# Side-chain changes in a minibinder against a Streptomyces ParB/Sulfiredoxin domain-containing protein

Target sequence: MNNQRTMSLAKLLREFAPVEQLQTPGHSWDTEAAWLKTNHPRRLARVRRSIERLGIEDPIQLCYGHPDCGTERHVVDGHHRIVIARDLGIKRLPVGDAWAPGADWFMGASDQLGDDPEEATP

Starting binder sequence: SEELLEKMKEVAREIAAGIVEKNIDDPEADPEYVLRDIKFDIFMTLKKEFPGVSASDVVDVIKDVLRTDKEILEKIAEIAEKRKKAKEES

Folding the sequences together gives this model.
């Protein structure tokens, strides 16, 4: 229906870091996955169920090394979706440029700031 | 915690208000760039001021503020209207 840009999961994992790597050298996608499974299990479960029913509808929001956010490519929004996509063997994900003018950040998840405040903190 | 999330929202609202204030009287301001700057400045500031908070929580705060803050939304619309009028006059 729409002309949504996509990216292979392999390329995404190779070229874009989880944002926590910017603050914690060595924080990998494996580290991110483990952290989310420990600290956000309810949110991961909700995201998994949604993906299993509907696929990944909301694009992964990427920083391509935009001058305003430095030179390092990273994921701004979508860490849960990426971890679930890898677990499910999904090969391509919809992607967007988080800092492009007019970028459409999807609003569906904001009503539940999730399990994070009531679950373990790092 | 609810207290932490409310503090994050307070910071986000202040940043958004400041960026809107810088742009409200600029007839060439583009509301899409203003919104981009709001999202970027909030994201970077919250990641710095609240280093233990996940990116997903930061993004959720940004989305909530931009969905619910009527004053900010009204001023963004005003920026858009002023730009439209300026383009019609040129």
């Amino acid at each position: 229906m729409n002309n949504q840009r996509t990216m292979s999961l392999a390329k995404l994992l190779r070229e874009f870091a989880p944002v926590e790597q910017l603050q914690t050298p060595g924080h990998s996608w494996d580290t991110e996955a483990a952290w989310l499974k420990t600290n956000h299990p309810r949110r991961l479960a909700r995201v998994r169920r949604s993906i299993e029913r509907l696929g990944i509808e909301d694009p992964i929001q990427l920083c391509y090394g935009h001058p305003d956010c430095g030179t390092e490519r990273h994921v701004v929004d979508g860490h849960h979706r990426i971890v679930i996509a890898r677990d499910l063997g999904i090969k391509r994900l919809p992607v967007g440029d988080a800092w492009a003018p007019g970028a459409d950040w999807f609003m569906g998840a904001s009503d539940q700031l999730g399990d994070d405040p009531e679950e373990a903190t790092p | 915690s609810e207290e932490l999330l409310e503090k994050m929202k307070e910071v986000a609202r202040e940043i958004a208000a400041g960026i809107v204030e810088k742009n409200i009287d600029d007839p060439e301001a583009d509301p899409e760039y203003v919104l981009r700057d709001i999202k970027f400045d909030i994201f970077m500031t919250l990641k710095k001021e609240f280093p233990g908070v996940s990116a997903s929580d930061v993004v959720d705060v940004i989305k909530d503020v931009l969905r619910t803050d009527k004053e900010i939304l009204e001023k963004i619309a005003e920026i858009a209207e002023k730009r439209k009028k300026a383009k019609e006059e040129s």

The site combines helical target residues such as E20, Q23 and R43, the strand residues V76 and D77, and a loop carrying W99, P101, W105 and M107. The binder meets it mainly with helices 2 and 3. All structures here are modeled, so every effect on binding is a prediction and not a measurement. Each step is compared with the parent, the best design up to that point.

## Step 1: R36H

Predicted affinity falls sharply, and the starting design remains the parent. In binder helix 2, R36 lies against target W99 and hydrogen-bonds to its backbone. Histidine is shorter and may be unable to do both, but the variant has no reliable modeled pose in which to check this.

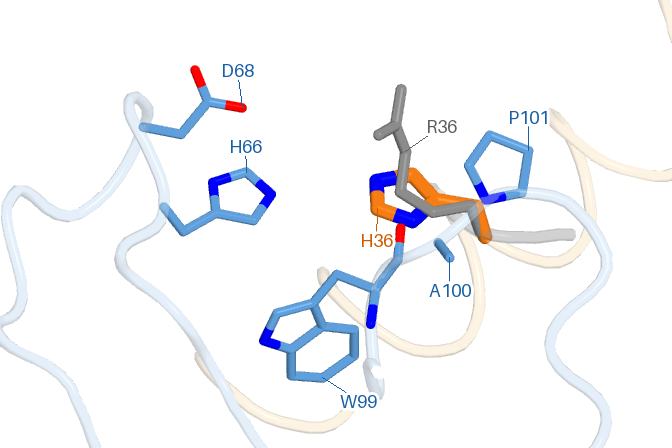
R36H near target W99, A100 and P101, with the old side chain gray, the new one orange and target residues blue. Each close-up shows one of several predicted models, with close polar atoms joined by dashes; the description keeps to bonds found in a majority of the models.

## Step 2: D57K

Predicted affinity rises, and K57 is carried forward. The helix 3 aspartate gives up a salt bridge with target R43, while the lysine only grazes target E119 and A120. Binder V59 gains contact with target V76. A positive charge may suit the target's acidic tail, though the contacts explain little.

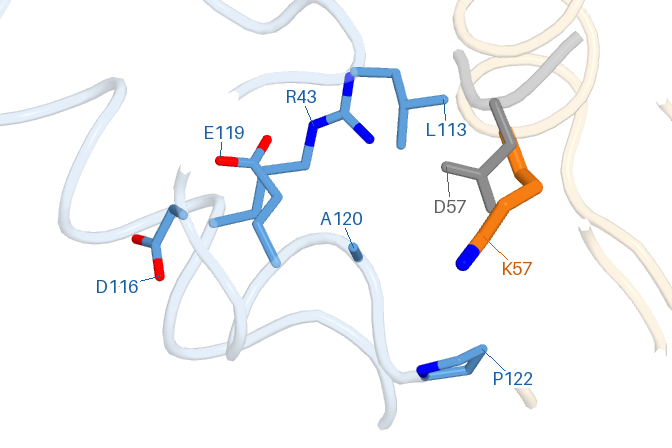
D57K with target R43, E119 and A120.

## Step 3: K39L, P51R, K63Q and L66R

Together these changes lower predicted affinity and are dropped. Binder K39 and K63 each lose a hydrogen bond to the target loop's backbone and their contact with W105, and K63 also loses its salt bridge to target D77. Their replacements meet target F106, as does R66, while R51 hydrogen-bonds to target Q23. The new contacts apparently fail to repay the losses.

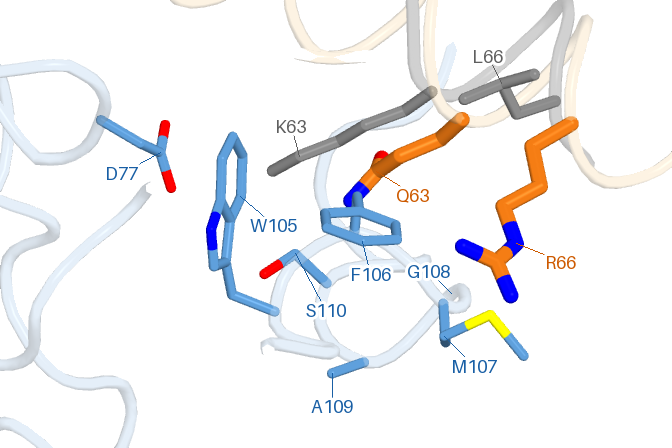
K63Q and L66R with target D77, W105, F106 and M107.

## Step 4: K39P, V58K and R83Y

The fall in predicted affinity is large, so the parent stands. Binder P39 trades target A103 and W105 for W99 and F106, K58 hydrogen-bonds to target Q23, and Y83 in helix 4 makes no lasting contact. The pose shifts, breaking the salt bridge from binder K47 to target E20. No single change can be blamed.

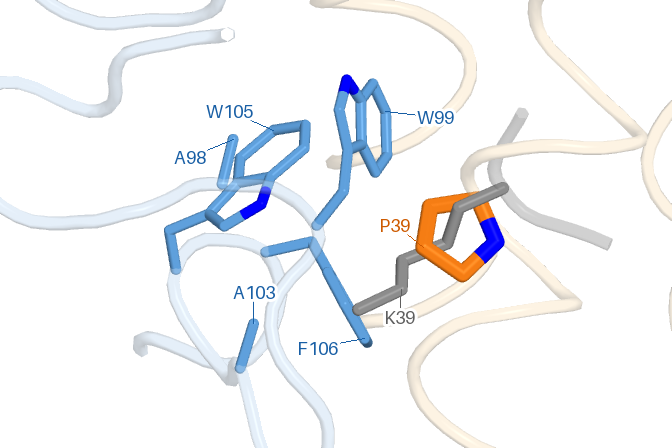
K39P with target W99, A103, W105 and F106.

## Step 5: K47L

Predicted affinity falls, and the lysine stays. At this helix 2 position, leucine preserves the backbone hydrogen bond to target Q23 but cannot pair with target E20. In this pose, the lost salt bridge is a plausible cost.

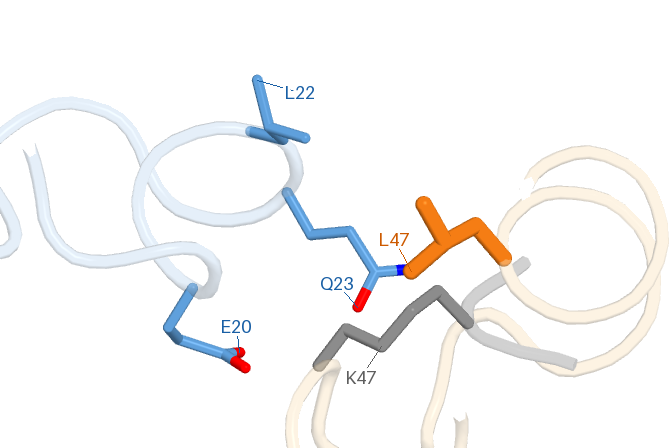
K47L with target E20, L22 and Q23.

## Step 6: Y33G

This change is set aside because predicted affinity falls. Binder Y33 rests on target P101, a common pairing of aromatic and proline rings. Glycine hardly reaches it, and binder E32 loses that contact too. The added flexibility may also loosen helix 2.

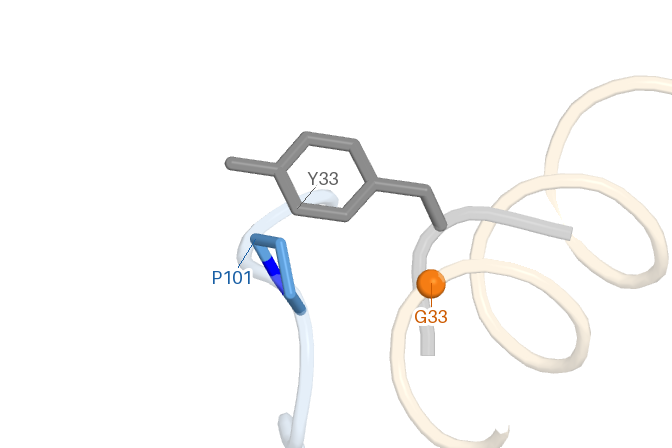
Y33G beside target P101.

## Step 7: E32A, S56V and V58K

Predicted affinity rises, giving a new parent. Binder A32 retains contact with target P101, V56 brings a nonpolar surface to target H79, and K58 hydrogen-bonds to target Q23. In a shifted pose, binder F43 leaves target V76 and W99 for L22, and R36 loses its hydrogen bond to target W99. V58K also appeared in the poorer step 4, so the credit belongs to the combination.

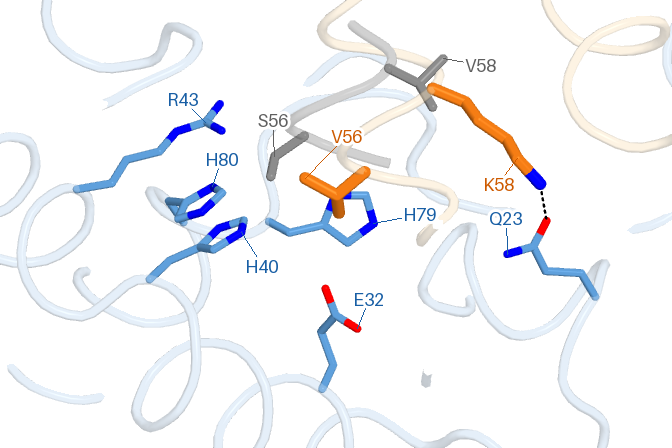
S56V and V58K with target Q23, H40, R43 and H79.

## Step 8: V59A

A steep fall in predicted affinity leaves the parent in place. From helix 3, V59 fits against target D77 and W105, whereas alanine only brushes target V76. Removing two methyl groups probably leaves a gap. Binder D60 also ends up near the like charge of target D115.

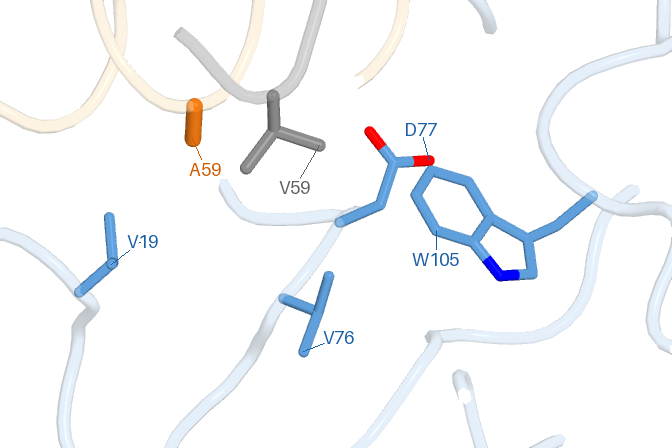
V59A with target V76, D77 and W105.

## Step 9: K58Q

With glutamine here, predicted affinity rises, and the change is kept. Both side chains hydrogen-bond to target Q23, so that bond needs no charge. Binder R36 regains its hydrogen bond to target W99, and F43 returns to the same tryptophan. The neutral amide may let helix 2 settle better.

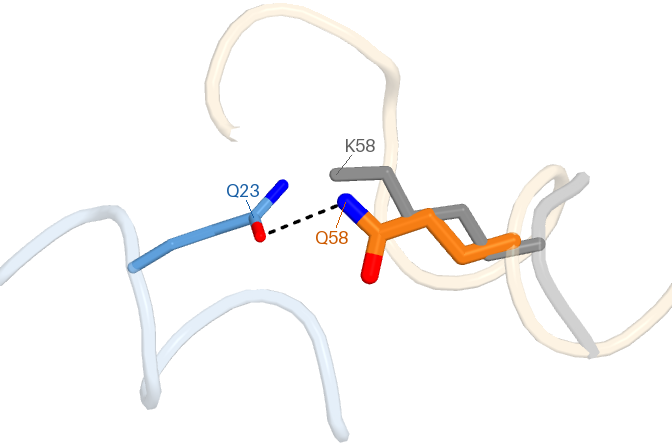
K58Q beside target Q23.

## Step 10: P51D

Predicted affinity is essentially unchanged, and the parent keeps its proline. P51, in the loop between helices 2 and 3, scarcely meets target Q23. With aspartate, both the backbone here and binder K47 hydrogen-bond to Q23. Such bonds may merely replace bonds to water.

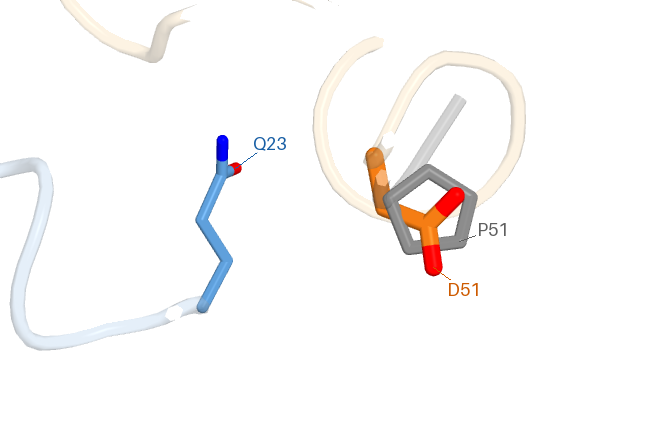
P51D beside target Q23.

## Step 11: E2Q, K47Q, V53H and S54V

Predicted affinity falls heavily, and none of these is retained. In the binder loop, H53 trades a backbone bond with target Q23 for contacts with target E20, E32 and W35, while V54 loses the serine's contact with W35. Binder Q47 meets target L22 and Q23, and Q2 has no steady partner. The pose moves, and the lost hydrogen bonds from binder R36 to target W99 and binder A55 to target E20 may account for the fall.

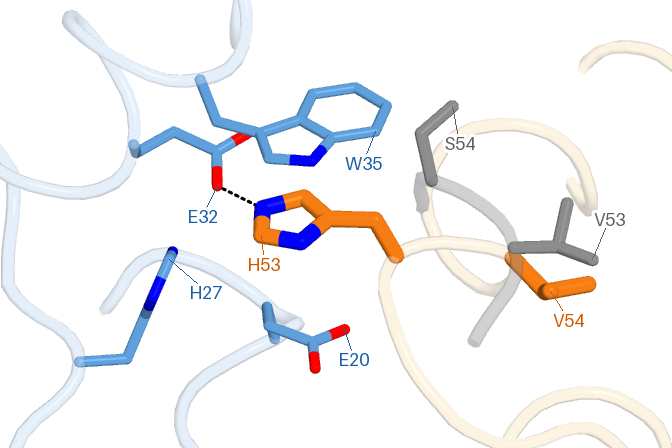
V53H and S54V with target E20, E32 and W35, the old binder laid onto the new pose.

## Step 12: V59I

Predicted affinity holds level, so valine stays. Isoleucine keeps the contact with target W105 and touches D77 in place of V76. Read alongside V59A, this suggests that the position needs branched nonpolar bulk but gains nothing from an extra carbon.

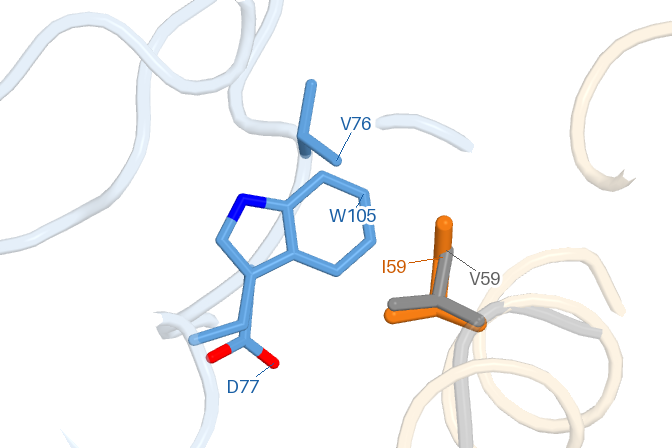
V59I with target V76, D77 and W105.

## Step 13: L4I, F40A, F43L and D64E

The set is discarded after a large fall in predicted affinity. In helix 2, F40 covers target H66, D68 and W99, and F43 covers target V19, L22 and W99. Their smaller replacements reach only W99. Binder I4 still meets target P122, and E64 slips away from target L113. Lost aromatic surface is the likeliest cause, though it is not tested alone.

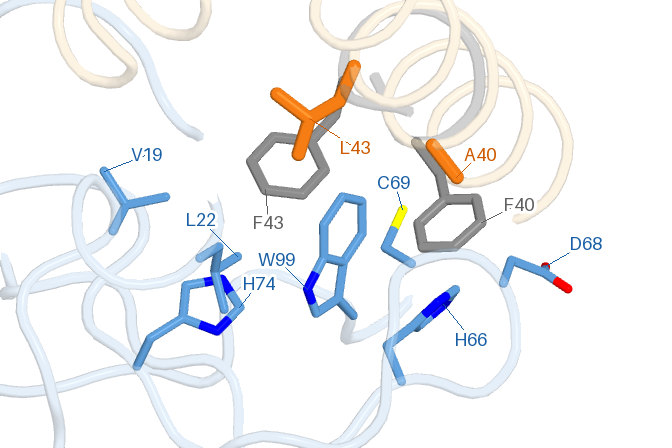
F40A and F43L with target V19, L22, H66, D68 and W99.

## Step 14: F40I, F43L, K63A and D64Y

Predicted affinity falls far below the parent's, and the changes are dropped. Binder I40 retains target D68 and W99 but misses H66, and L43 again reaches only W99. A63 forfeits the lysine's salt bridges with target D77 and D111, while Y64 simply maintains contact with target L113. Losses on both helices probably contribute.

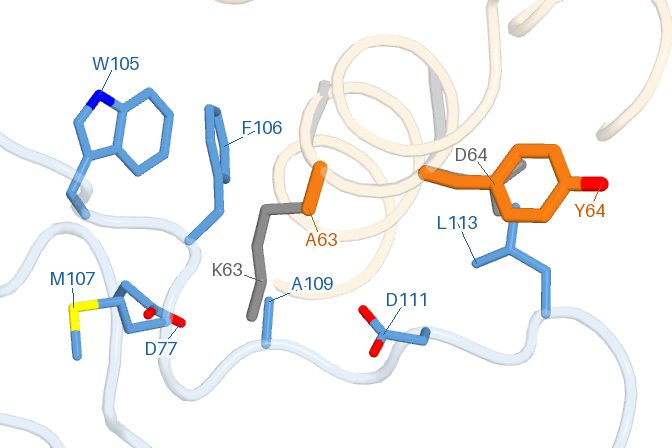
K63A and D64Y with target D77, F106, D111 and L113.

## Step 15: E2D, A55V and K63R

These conservative changes bring a sharp fall in predicted affinity and are not kept. Binder R63 still pairs with target D77 but loses D111, W105 and M107, perhaps because its broad guanidinium fits less well. V55 adds contact with target Q23 while binder Q58 loses its bond there, which suggests crowding. Binder D2 has no regular target contact.

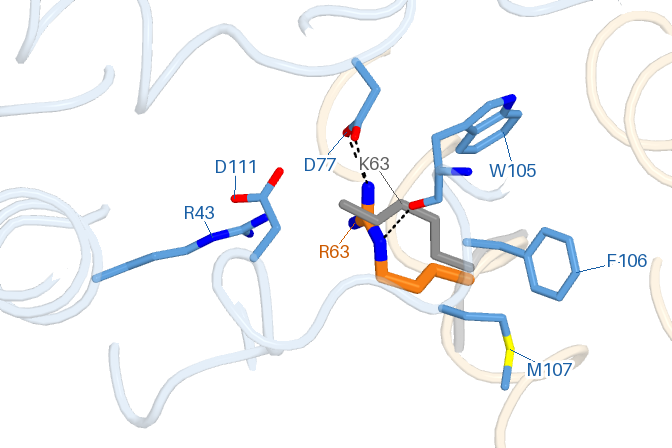
K63R with target D77, W105, M107 and D111.

## Step 16: L4M

Predicted affinity hardly moves, and leucine remains. Methionine in helix 1 loses contact with P122, the target's last residue, so that contact seems to contribute little.

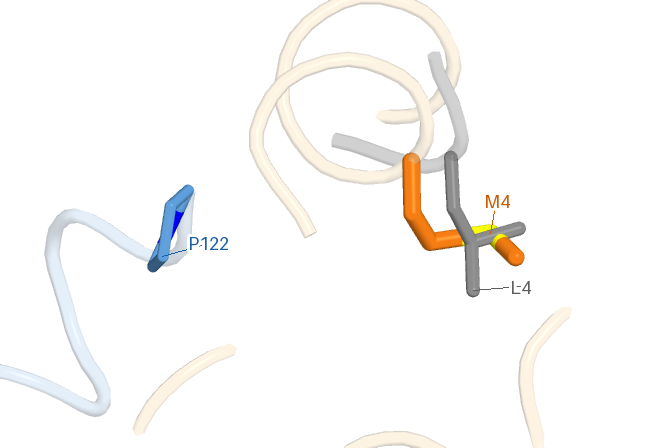
L4M near target P122.

## Step 17: K39P, K47L, K57D and L73K

Predicted affinity rises, and this variant becomes the parent. Binder P39 lies against target W99 and F106, and L47 against target L22 and Q23. The restored D57 hydrogen-bonds to target H40, replacing the lysine's bonds to the acidic tail, while K73 stays off the interface. As the pose shifts, binder A32 gains a backbone bond with target G102, and L66 meets target F106.

K39P and K47L both appeared in poorer designs, and K57D reverses an earlier gain, so context evidently matters. For example, this step starts from a K47 that already lies on target L22 with no E20 salt bridge to lose.

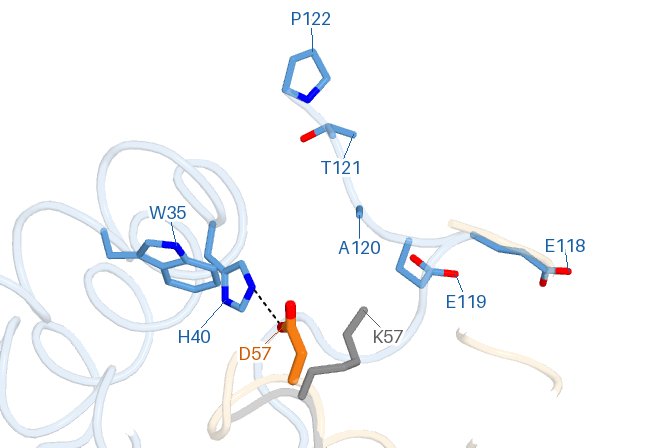
K57D with target H40, E118, E119 and T121.

## Step 18: L35P

Predicted affinity falls steeply, and the parent is retained. Neither residue does more than graze the target near F106. Yet binder R36 loses target A100, F43 loses W99, and Q58 loses its bond to Q23. A second proline, one turn from P39, probably distorts helix 2.

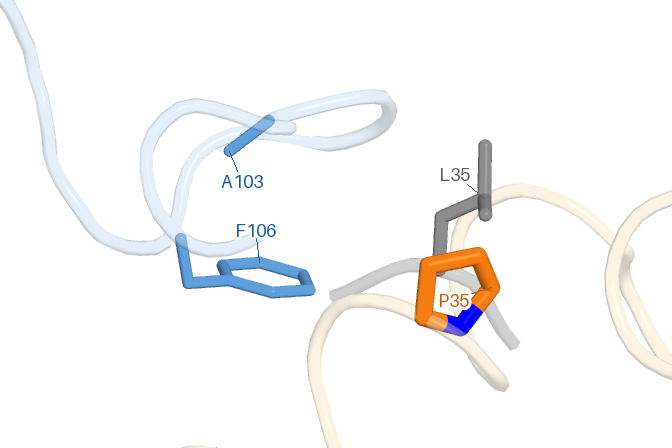
L35P near target A103 and F106.

## Step 19: F43Y

Predicted affinity stays about the same, so phenylalanine is kept. Tyrosine preserves contact with target V19 and W99, gives up L22, reaches V76 and hydrogen-bonds to H74. The ring seems to matter more than the hydroxyl.

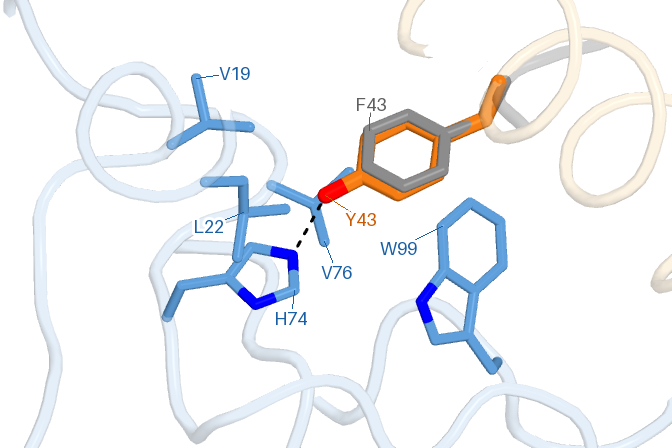
F43Y with target V19, L22, H74, V76 and W99.

## The resulting design

The best design overall comes from step 17. It carries E32A, K39P, K47L, S56V, V58Q and L73K, with aspartate back at position 57. Its modeled interface is confident, and its predicted affinity is far above that of the start.

Final binder sequence: SEELLEKMKEVAREIAAGIVEKNIDDPEADPAYVLRDIPFDIFMTLLKEFPGVSAVDQVDVIKDVLRTDKEIKEKIAEIAEKRKKAKEES

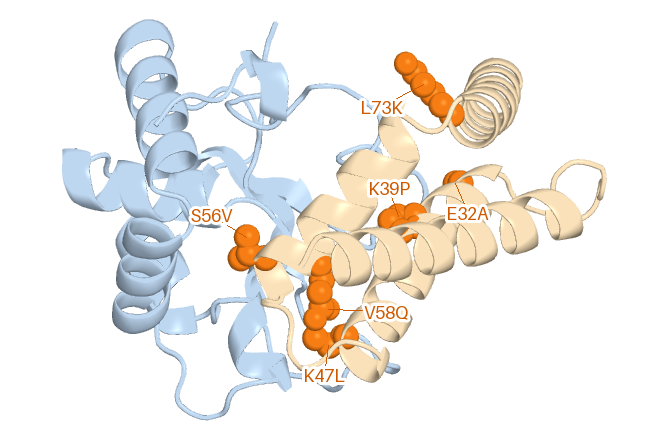
The final complex, with the target pale blue, the binder pale orange and side chains that differ from the start as orange spheres.

## What this target wants from a binder

On binder helix 2, the predictions favor an aromatic ring at 33 against target P101 and arginine at 36 to reach the backbone of target W99. They also favor aromatic rings at 40 and 43, covering target W99 and the surface from V19 and L22 to H66 and D68, although smaller residues there were tried only in combinations.

On helix 3, they favor valine or isoleucine at 59 against target W105, and glutamine over lysine at 58 facing target Q23. Lysine at 63, paired with target D77, is worth keeping, since every set that replaced it fared worse. In the final model, binder D60 and R67 add salt bridges to target R43 and D115, and V56, L66 and I76 supply nonpolar contact with target H79 and F106.

The predictions argue against histidine at 36, glycine at 33, alanine at 59 and proline at 35. Extra hydrogen bonds at 43 or 51 bring no clear predicted gain. The choices at 39, 47 and 57 appear to depend on the pose and are best judged together.